# An antibody against a lipocalin-like protein, side chain by side chain

The surface this antibody covers is a patch of beta strands with a lysine-rich loop at its edge, where positive charges sit beside a few nonpolar side chains. It belongs to a lipocalin-like domain-containing protein from Hyphomicrobiales, and the sequence here may be just one domain of it. All the structures and binding outcomes that follow are computed, not measured.

The target: MKSIRVVVALAAGLLSTAAAHAGGVPDLTGTWKLADQAFAASRVGSGNKYFGTLPKPAFGTPDQAFVYTIDKQDGRAFYGTATGPNGKSEVEVGVVRFDNNTFLMSSDSGTVQGRILGKKKIEICWTDALPSWNAVSCGLYKKVK

The starting antibody Fv: VH: EVKLLESGPGLVAPSESLSITCTISGFSLTSNHVSWIRQPPGKGLEWLGVIWSDGDTDFNSLFKSRLSITRDNSKSQVFLEMDSLQTDDTAMYYCAKEEELIPFAYWGQGTSVTVSS VL: EIVMTQSPKFMSTSIGDRVNITCKATQNVLSFVTWYQQKPGQSPQALIFLASKRNTGVPARFTGSGSGTDFTLTINNVKSEDLADYFCLQEQPNTETFGSGTKLEIK

A model of the two together, with the target as the first chain:
Amino acid sequence: MKSIRVVVALAAGLLSTAAAHAGGVPDLTGTWKLADQAFAASRVGSGNKYFGTLPKPAFGTPDQAFVYTIDKQDGRAFYGTATGPNGKSEVEVGVVRFDNNTFLMSSDSGTVQGRILGKKKIEICWTDALPSWNAVSCGLYKKVK
Amino acid sequence: EVKLLESGPGLVAPSESLSITCTISGFSLTSNHVSWIRQPPGKGLEWLGVIWSDGDTDFNSLFKSRLSITRDNSKSQVFLEMDSLQTDDTAMYYCAKEEELIPFAYWGQGTSVTVSS
Amino acid sequence: EIVMTQSPKFMSTSIGDRVNITCKATQNVLSFVTWYQQKPGQSPQALIFLASKRNTGVPARFTGSGSGTDFTLTINNVKSEDLADYFCLQEQPNTETFGSGTKLEIK
């Protein structure tokens, strides 16, 4: 009932970012470099492998050069790595959500709620919630490769 | 060091086509994005379009029907083509390179194009 | 399509003054705004990127602020070499839009 008319009406709508052409699933493969970040943490334990010890509660952006590299995508599912400025990395697995505009990722260091802003721009909001600490970051990323 | 140099025809008759070449050095077109921007005399800047490192293109919607951007990676050249020129297409035409987080971090010196009979 | 409304169009100021130039976007552009300076007879040069980050070599008297739809370039302690046109740029997902420009003159 709504497949043809909704797709035509939604050429700018539900799949609507400049990255979503022809109604297909957005392609997130590539290398994404952190452009801007907002950060907050409550530090009870030692943090994680990227941030170390912070006063609690803490605001402000650590001077970190995070990179996400999405290596492979099969339909909505994808995987890659997150690499911190200290060279440490971890596997990220993720899915593009059914709105074709948001995505999720998971790793050893927490979860991500992502938003596709355009062909070469995404937002990654990372959360880590453990008994020993809580942290949240939203970063704006630009595709560089 | 990064350099961009525009080369164009100078004078073009109305209704004809414009072809401008951007010759680059100090970087690779397969690893960088190149944009075209113009500036009419005494006026502001207008972004025309971009060729991305993967060869994909995007254009300002106001000019999209008249524009083509292509490249020759082996010659380190990017080409702007614009059809159906009118006198209000008279402008300085620039190519520019993005530095990862800074759009148009490096600019050529520009080439002047006058559309006149 | 996003429109960047830049003001003022023209400003005459004295050495040592503080100048504010503003840009308003018709839609939320997050922090994807860059400020350019174009001196007479020259190509534009990037001053501020991501709304508030200074490009290499740009004096500290140039600052940028704002997010979302409202952005400001501030020039503190204006100097004679600041005579230029100033432009904002937004980076919407796949397209770029410049503000109309501000011509800064020094009395």
């Amino acid at each position: 009932m709504k497949s043809i008319r909704v797709v035509v009406a939604l050429a700018a709508g539900l799949l609507s970012t400049a990255a979503a052409h022809a109604g297909g699933v957005p392609d997130l493969t590539g290398t994404w470099k952190l452009a801007d970040q907002a950060f907050a943490a409550s530090r009870v334990g030692s943090g994680n492998k990227y941030f170390g010890t912070l006063p609690k509660p803490a605001f402000g952006t650590p001077d970190q050069a995070f990179v996400y590299t999405i290596d492979k995508q099969d339909g909505r599912a994808f995987y890659g790595t997150a690499t911190g400025p200290n060279g440490k990395s971890e596997v990220e697995v993720g899915v593009v959500r059914f709105d074709n505009n948001t995505f999720l990722m998971s790793s050893d260091s927490g979860t991500v709620q992502g938003r596709i802003l355009g062909k070469k721009k995404i937002e990654i909001c990372w959360t880590d919630a453990l008994p020993s600490w809580n942290a949240v970051s939203c970063g704006l990323y630009k595709k560089v490769k | 060091e990064v350099k961009l140099l525009e080369s164009g025809p100078g004078l073009v008759a109305p209704s004809e086509s414009l072809s401008i070449t951007c010759t680059i050095s100090g970087f690779s077109l397969t690893s960088n994005h190149v944009s075209w921007i113009r500036q009419p005399p005494g006026k502001g800047l207008e972004w025309l379009g971009v060729i991305w490192s993967d060869g994909d293109t995007d254009f300002n919607s106001l000019f999209k029907s008249r524009l083509s951007i292509t490249r020759d990676n082996s010659k380190s050249q990017v080409f702007l083509e614009m059809d159906s020129l009118q006198t209000d297409d008279t402008a300085m035409y620039y190519c520019a390179k993005e530095e990862e987080l800074i759009p148009f971090a490096y600019w050529g010196q520009g080439t002047s194009v006058t559309v006149s009979s | 399509e996003i429109v960047m409304t830049q003001s003022p169009k023209f400003m005459s100021t004295s050495i040592g003054d503080r100048v504010n130039i503003t840009c308003k976007a018709t839609q939320n552009v997050l922090s994807f705004v860059t400020w350019y300076q174009q001196k007479p007879g020259q190509s534009p040069q990037a001053l501020i990127f991501l709304a508030s980050k200074r490009n290499t070599g740009v004096p500290a008297r140039f600052t940028g602020s704002g997010s979302g739809t409202d952005f400001t370039l501030t020039i503190n302690n204006v100097k004679s070499e600041d005579l230029a046109d100033y432009f904002c740029l937004q980076e919407q997902p796949n397209t770029e839009t410049f503000g109309s420009g501000t011509k800064l003159e020094i009395k």

Numbering runs sequentially along each chain, without an antibody numbering scheme. Antibody residues carry VH or VL, and all others belong to the target.

At the start, VH D54 forms a salt bridge with K120 in the target's loop, while VH D56 and VH D58 pair with neighbouring K119. On the strands, VH E100 pairs with K33, VH E98 with K142, and VL E91 with both K121 and K142. VL F32 lies against K121, L140 and K142. Each mutant is compared with the working design, the best one so far.

## CDR-L2 and the target's A35

What does a positive charge do at VL 50? VL L50R replaces a CDR-L2 leucine that rests against A35. The mutant is predicted to bind worse. Its position on the target is too uncertain to read contacts from, but a long, charged arginine is probably a poor partner for alanine's methyl group.

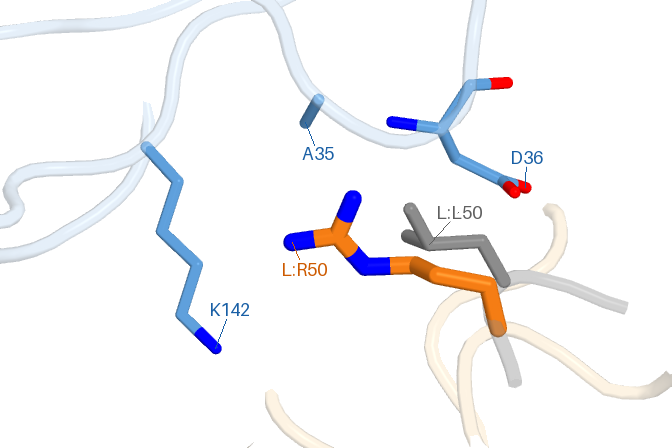
VL L50R near A35, D36 and K142, with the old side chain in gray, the new one in orange and target residues in blue. Dashes in these pictures mark polar contacts in a single prediction; the description keeps to bonds found in a majority of the models.

And a negative charge? VL L50D swaps the same leucine on A35 for aspartate. This mutant is a poorer predicted binder than the working design, again without a reliable placement. Since both charges lose, the likely explanation is that this spot favors nonpolar contact. The leucine stays.

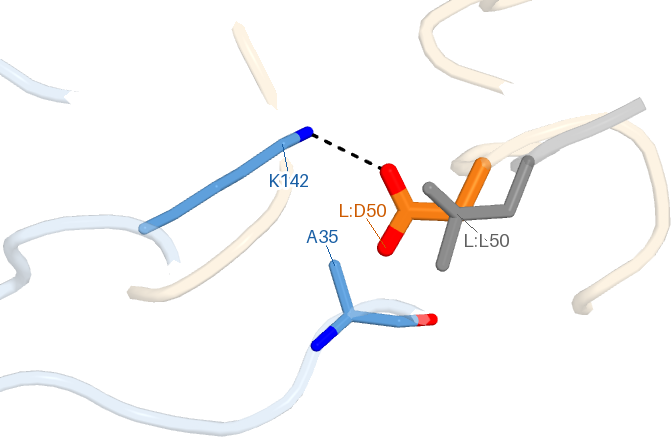
VL L50D with the target's A35 and K142.

## The light chain along the loop and strands

How does an acid fare beside the lysine loop? VL N94D changes a CDR-L3 asparagine that touches K119 and hydrogen bonds to its backbone. The mutant is predicted to bind better and becomes the working design. Aspartate keeps both interactions and also touches G118. No new salt bridge appears, so the gain may come from a closer fit and general attraction to the positive loop.

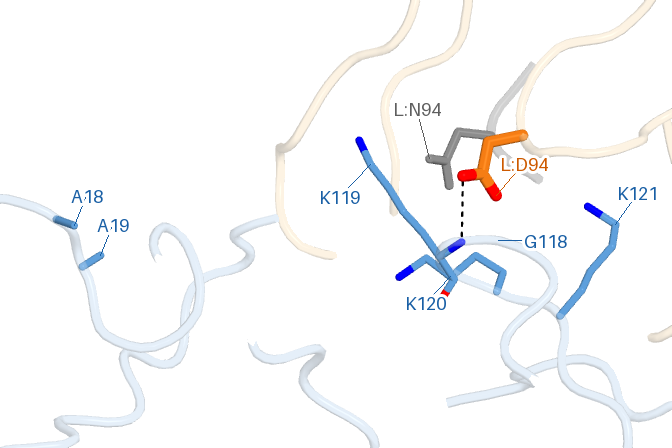
VL N94D with G118, K119, K120 and K121, along with A18 and A19.

What about an aromatic ring in CDR-L1? VL L30Y replaces a leucine that, in the working design, lies against L117 and L140. The result is a better predicted binder, and the change is kept. Tyrosine still covers both target leucines and adds a hydrogen bond to R115. It seems to suit a nonpolar patch with a polar rim, offering a ring to one and a hydroxyl to the other.

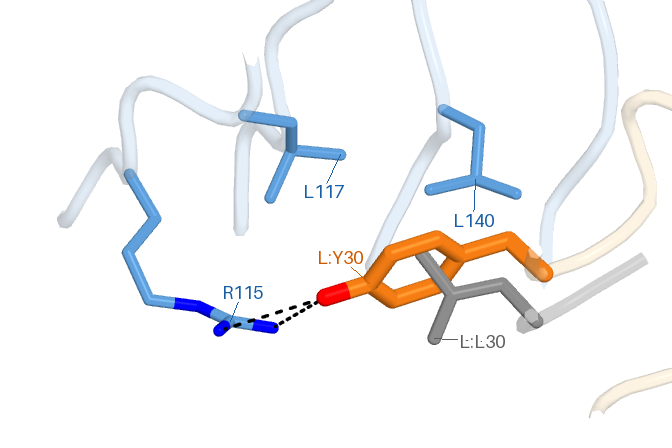
VL L30Y with R115, L117 and L140.

What happens when VL S31Y and VL E91R come together? The serine hydrogen bonds to D36. The glutamate lies along K121, makes a backbone hydrogen bond to it, and forms salt bridges with K121 and K142. This mutant is predicted to bind far worse and is dropped. No dependable complex emerges. Arginine would plausibly repel the lysines, and tyrosine might crowd D36, but the pair cannot tell us how much each change costs.

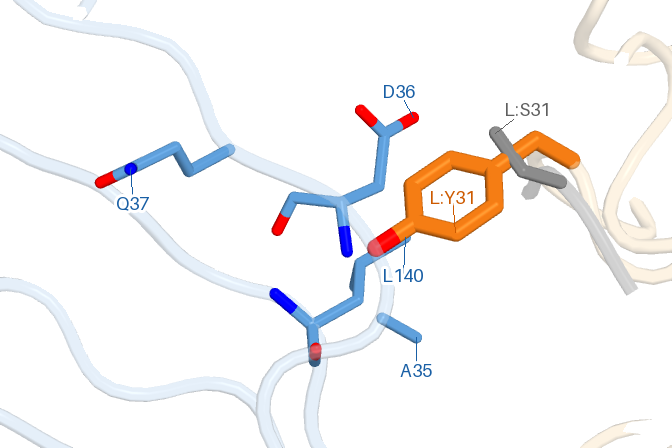
VL S31Y, laid onto the earlier design's pose, with A35, D36, Q37 and L140.

## Around A35 and K142

Does it matter which basic residue sits at VL 53? VL K53R changes a CDR-L2 lysine that only grazes A35. Predicted binding is about the same, so the lysine remains. Arginine does make a hydrogen bond to the A35 backbone, but at the edge of the interface that bond may be worth little more than one to water.

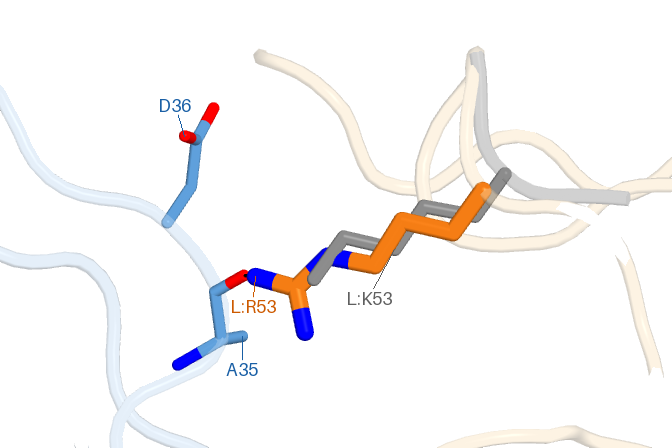
VL K53R with A35 and D36.

How does CDR-H3 respond to reshaped nonpolar side chains? VH L101I and VH I102V are made together. The leucine currently touches K33 and K142, while the isoleucine just brushes K142. The mutant is predicted to bind about as well as the working design and is not kept. VH I101 contacts A35 and K142, with a backbone hydrogen bond to the latter, and VH V102 makes no consistent contact. The pair probably trades one nonpolar fit for a similar one.

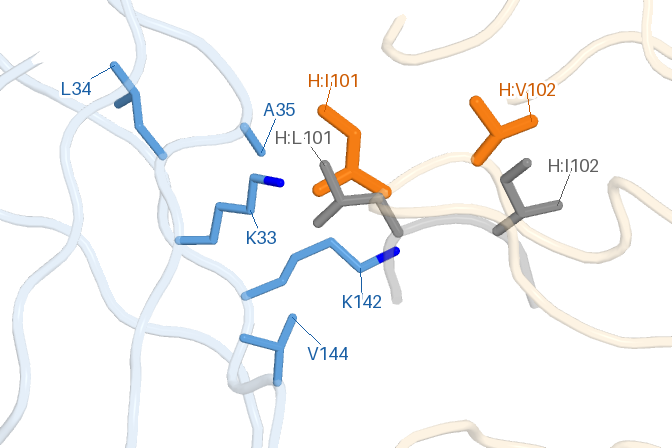
VH L101I and VH I102V with K33, L34, A35, K142 and V144.

Can a large ring stand in for an acid? VL E91W replaces the glutamate that bridges K121 and K142, this time as a lone change. The mutant is a far poorer predicted binder, and the glutamate stays. The complex cannot be modelled with confidence. Both mutants lacking this acid fall a long way, which suggests that its charge pairing anchors the interface, though the bulk of the replacements may also hurt.

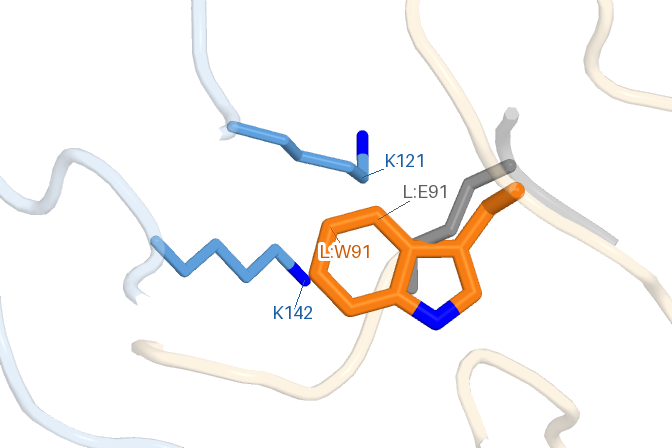
VL E91W, laid onto the earlier design's pose, with K121 and K142.

## CDR-H1 and the target's K120

What comes of changing a residue with no steady hold on the target? VH H33D turns such a histidine in CDR-H1 into aspartate. This mutant is predicted to bind better and takes over as the working design. The aspartate forms a salt bridge with K120, and VH W52 gains contact with K119. The likely benefit is a new charge pair at a position that had little contact to lose.

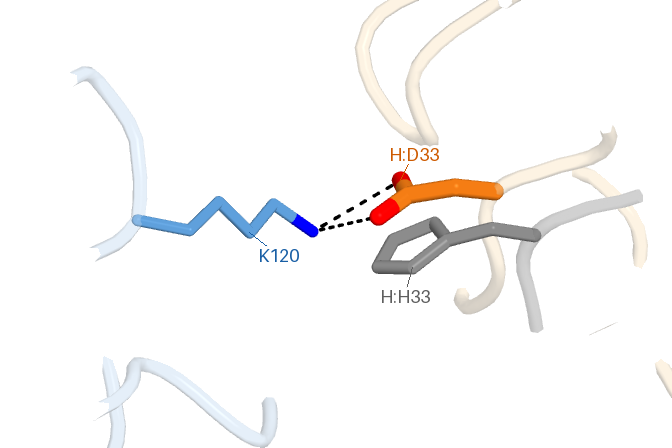
VH H33D with the target's K120.

## CDR-L2, CDR-H3 and CDR-L3 on the strands

Does VL K53R behave differently with VH D33 in place? The lysine still makes only glancing contact with A35. Predicted binding is again essentially unchanged, and the change is left out. Arginine bonds to the A35 backbone as before. Elsewhere, VH L101 gains contact with V144 while VL Q92 loses its hydrogen bond to the L117 backbone, shifts that may offset one another.

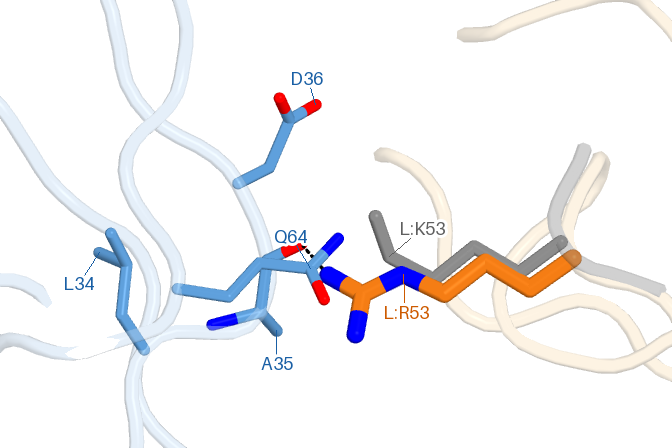
VL K53R with L34, A35, D36 and Q64.

What does an acid do next to K142? VH L101D replaces a leucine that now leans on K142 and bonds to it through the backbone. The mutant is predicted to bind worse and is set aside. Aspartate keeps the backbone bond, but loses the packing and forms no salt bridge. VH E98 gains a salt bridge with K120 and VL F32 reaches L117, while VL Y30 loses its bond to R115. A lysine's long hydrocarbon stem can be a nonpolar partner, and that is probably how K142 serves this position.

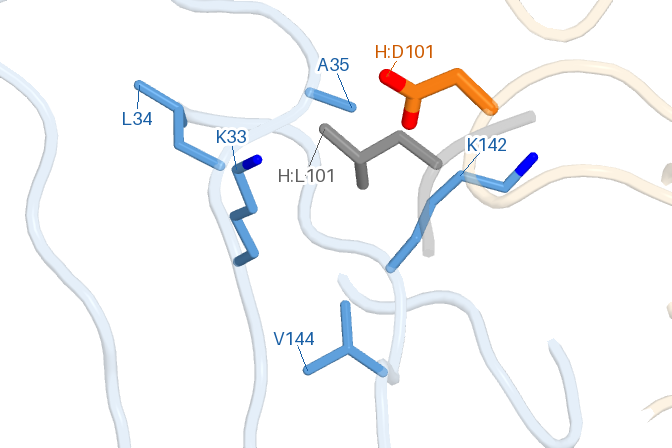
VH L101D with K33, L34, A35, K142 and V144.

Does VL 92 need a polar side chain? VL Q92L replaces a CDR-L3 glutamine that touches L117 and hydrogen bonds to its backbone. The mutant is neither a better nor a poorer predicted binder, so the working design stands. Leucine gives up those contacts and settles against K121, suggesting that the glutamine's bond is replaceable.

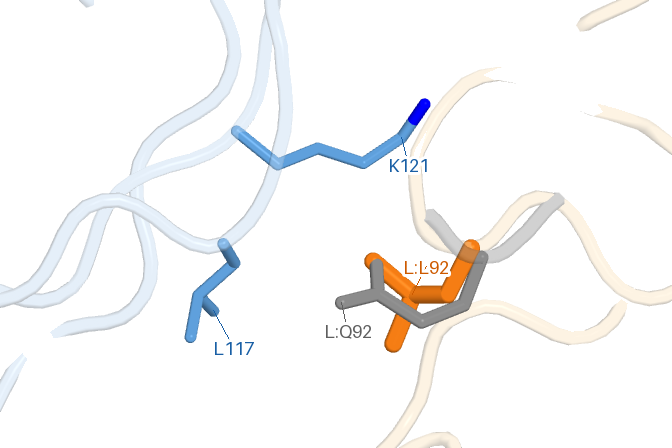
VL Q92L with L117 and K121.

What about a small, uncharged residue at VH 101? VH L101A trims the leucine lying against K142 to a methyl group. This gives a poorer predicted binder, and the leucine is retained. The backbone bond survives, but the packing against K142 goes. VL F32 picks up L117, and VL E91 loses its close fit against K121. With isoleucine tolerated in a paired change, and both aspartate and alanine losing ground, the position appears to need nonpolar bulk.

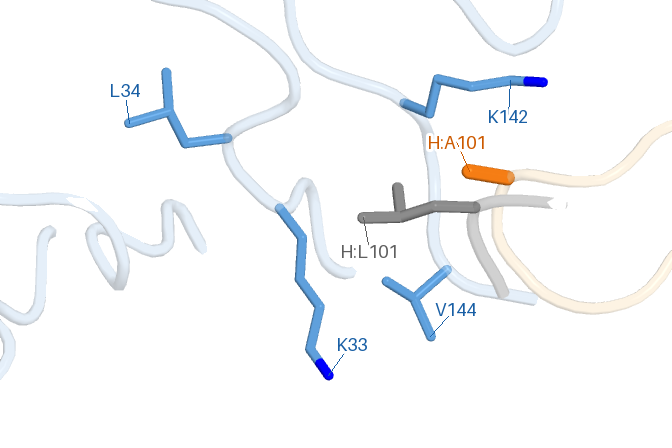
VH L101A with K33, L34, K142 and V144.

What do smaller residues do in CDR-L3? VL Q92S and VL P93G are made together. The glutamine touches L117 and bonds to its backbone, while the proline makes a backbone hydrogen bond to K121. The mutant is predicted to bind better, and both changes are kept. Serine only skims L117 and K121, glycine preserves the backbone bond, and VL S31 gains packing against D36. These contacts do not clearly explain the gain. A more flexible loop may settle more comfortably, but neither change can be credited alone.

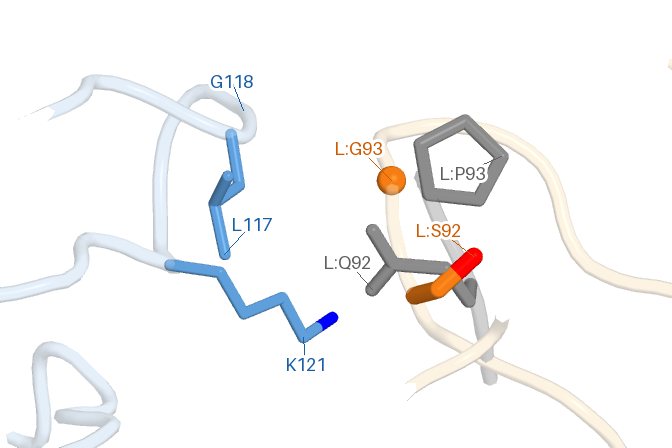
VL Q92S and VL P93G with L117, G118 and K121.

## The whole interface

That mutant is the best design overall, carrying VH H33D with VL L30Y, Q92S, P93G and N94D. It is predicted to bind far better than the starting antibody, and its interface is modelled with confidence.

Its sequence: VH: EVKLLESGPGLVAPSESLSITCTISGFSLTSNDVSWIRQPPGKGLEWLGVIWSDGDTDFNSLFKSRLSITRDNSKSQVFLEMDSLQTDDTAMYYCAKEEELIPFAYWGQGTSVTVSS VL: EIVMTQSPKFMSTSIGDRVNITCKATQNVYSFVTWYQQKPGQSPQALIFLASKRNTGVPARFTGSGSGTDFTLTINNVKSEDLADYFCLQESGDTETFGSGTKLEIK

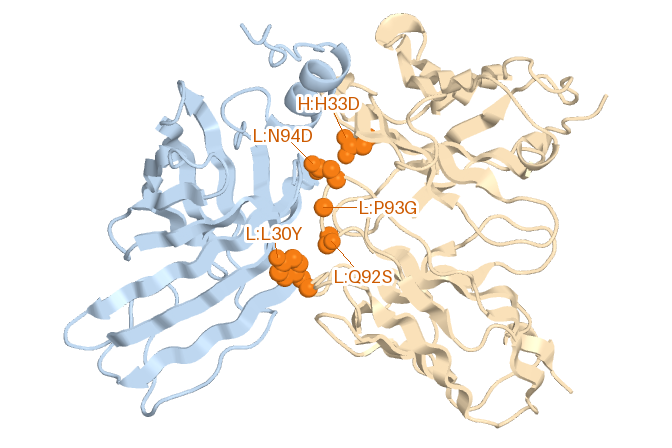
The final complex, with the target in pale blue, the antibody in pale orange and side chains that differ from the start as orange spheres.

## What this target wants

The predictions favor well-placed acids facing the lysines, above all VL E91 between K121 and K142. In the best design, VH D33 pairs with K120, VH D54 and VH D56 with K119, and VH E100 with K33, while VL D94 bonds to the K119 backbone.

They also favor nonpolar contact among those charges: leucine at VL 50 against A35, a bulky aliphatic residue at VH 101 against K142, and tyrosine at VL 30 covering L117 and L140 while reaching R115. VH W52 and VL F32 lie along lysines too, though neither was varied. Serine and glycine are favored as a pair at VL 92 and 93, and arginine at VL 53 offers no predicted advantage.

The things to avoid, by these predictions, are losing the acid at VL 91, putting either charge at VL 50, and shrinking VH 101 to alanine or aspartate. Even on this positive surface, an added acid is favored only where it does not displace a useful nonpolar contact.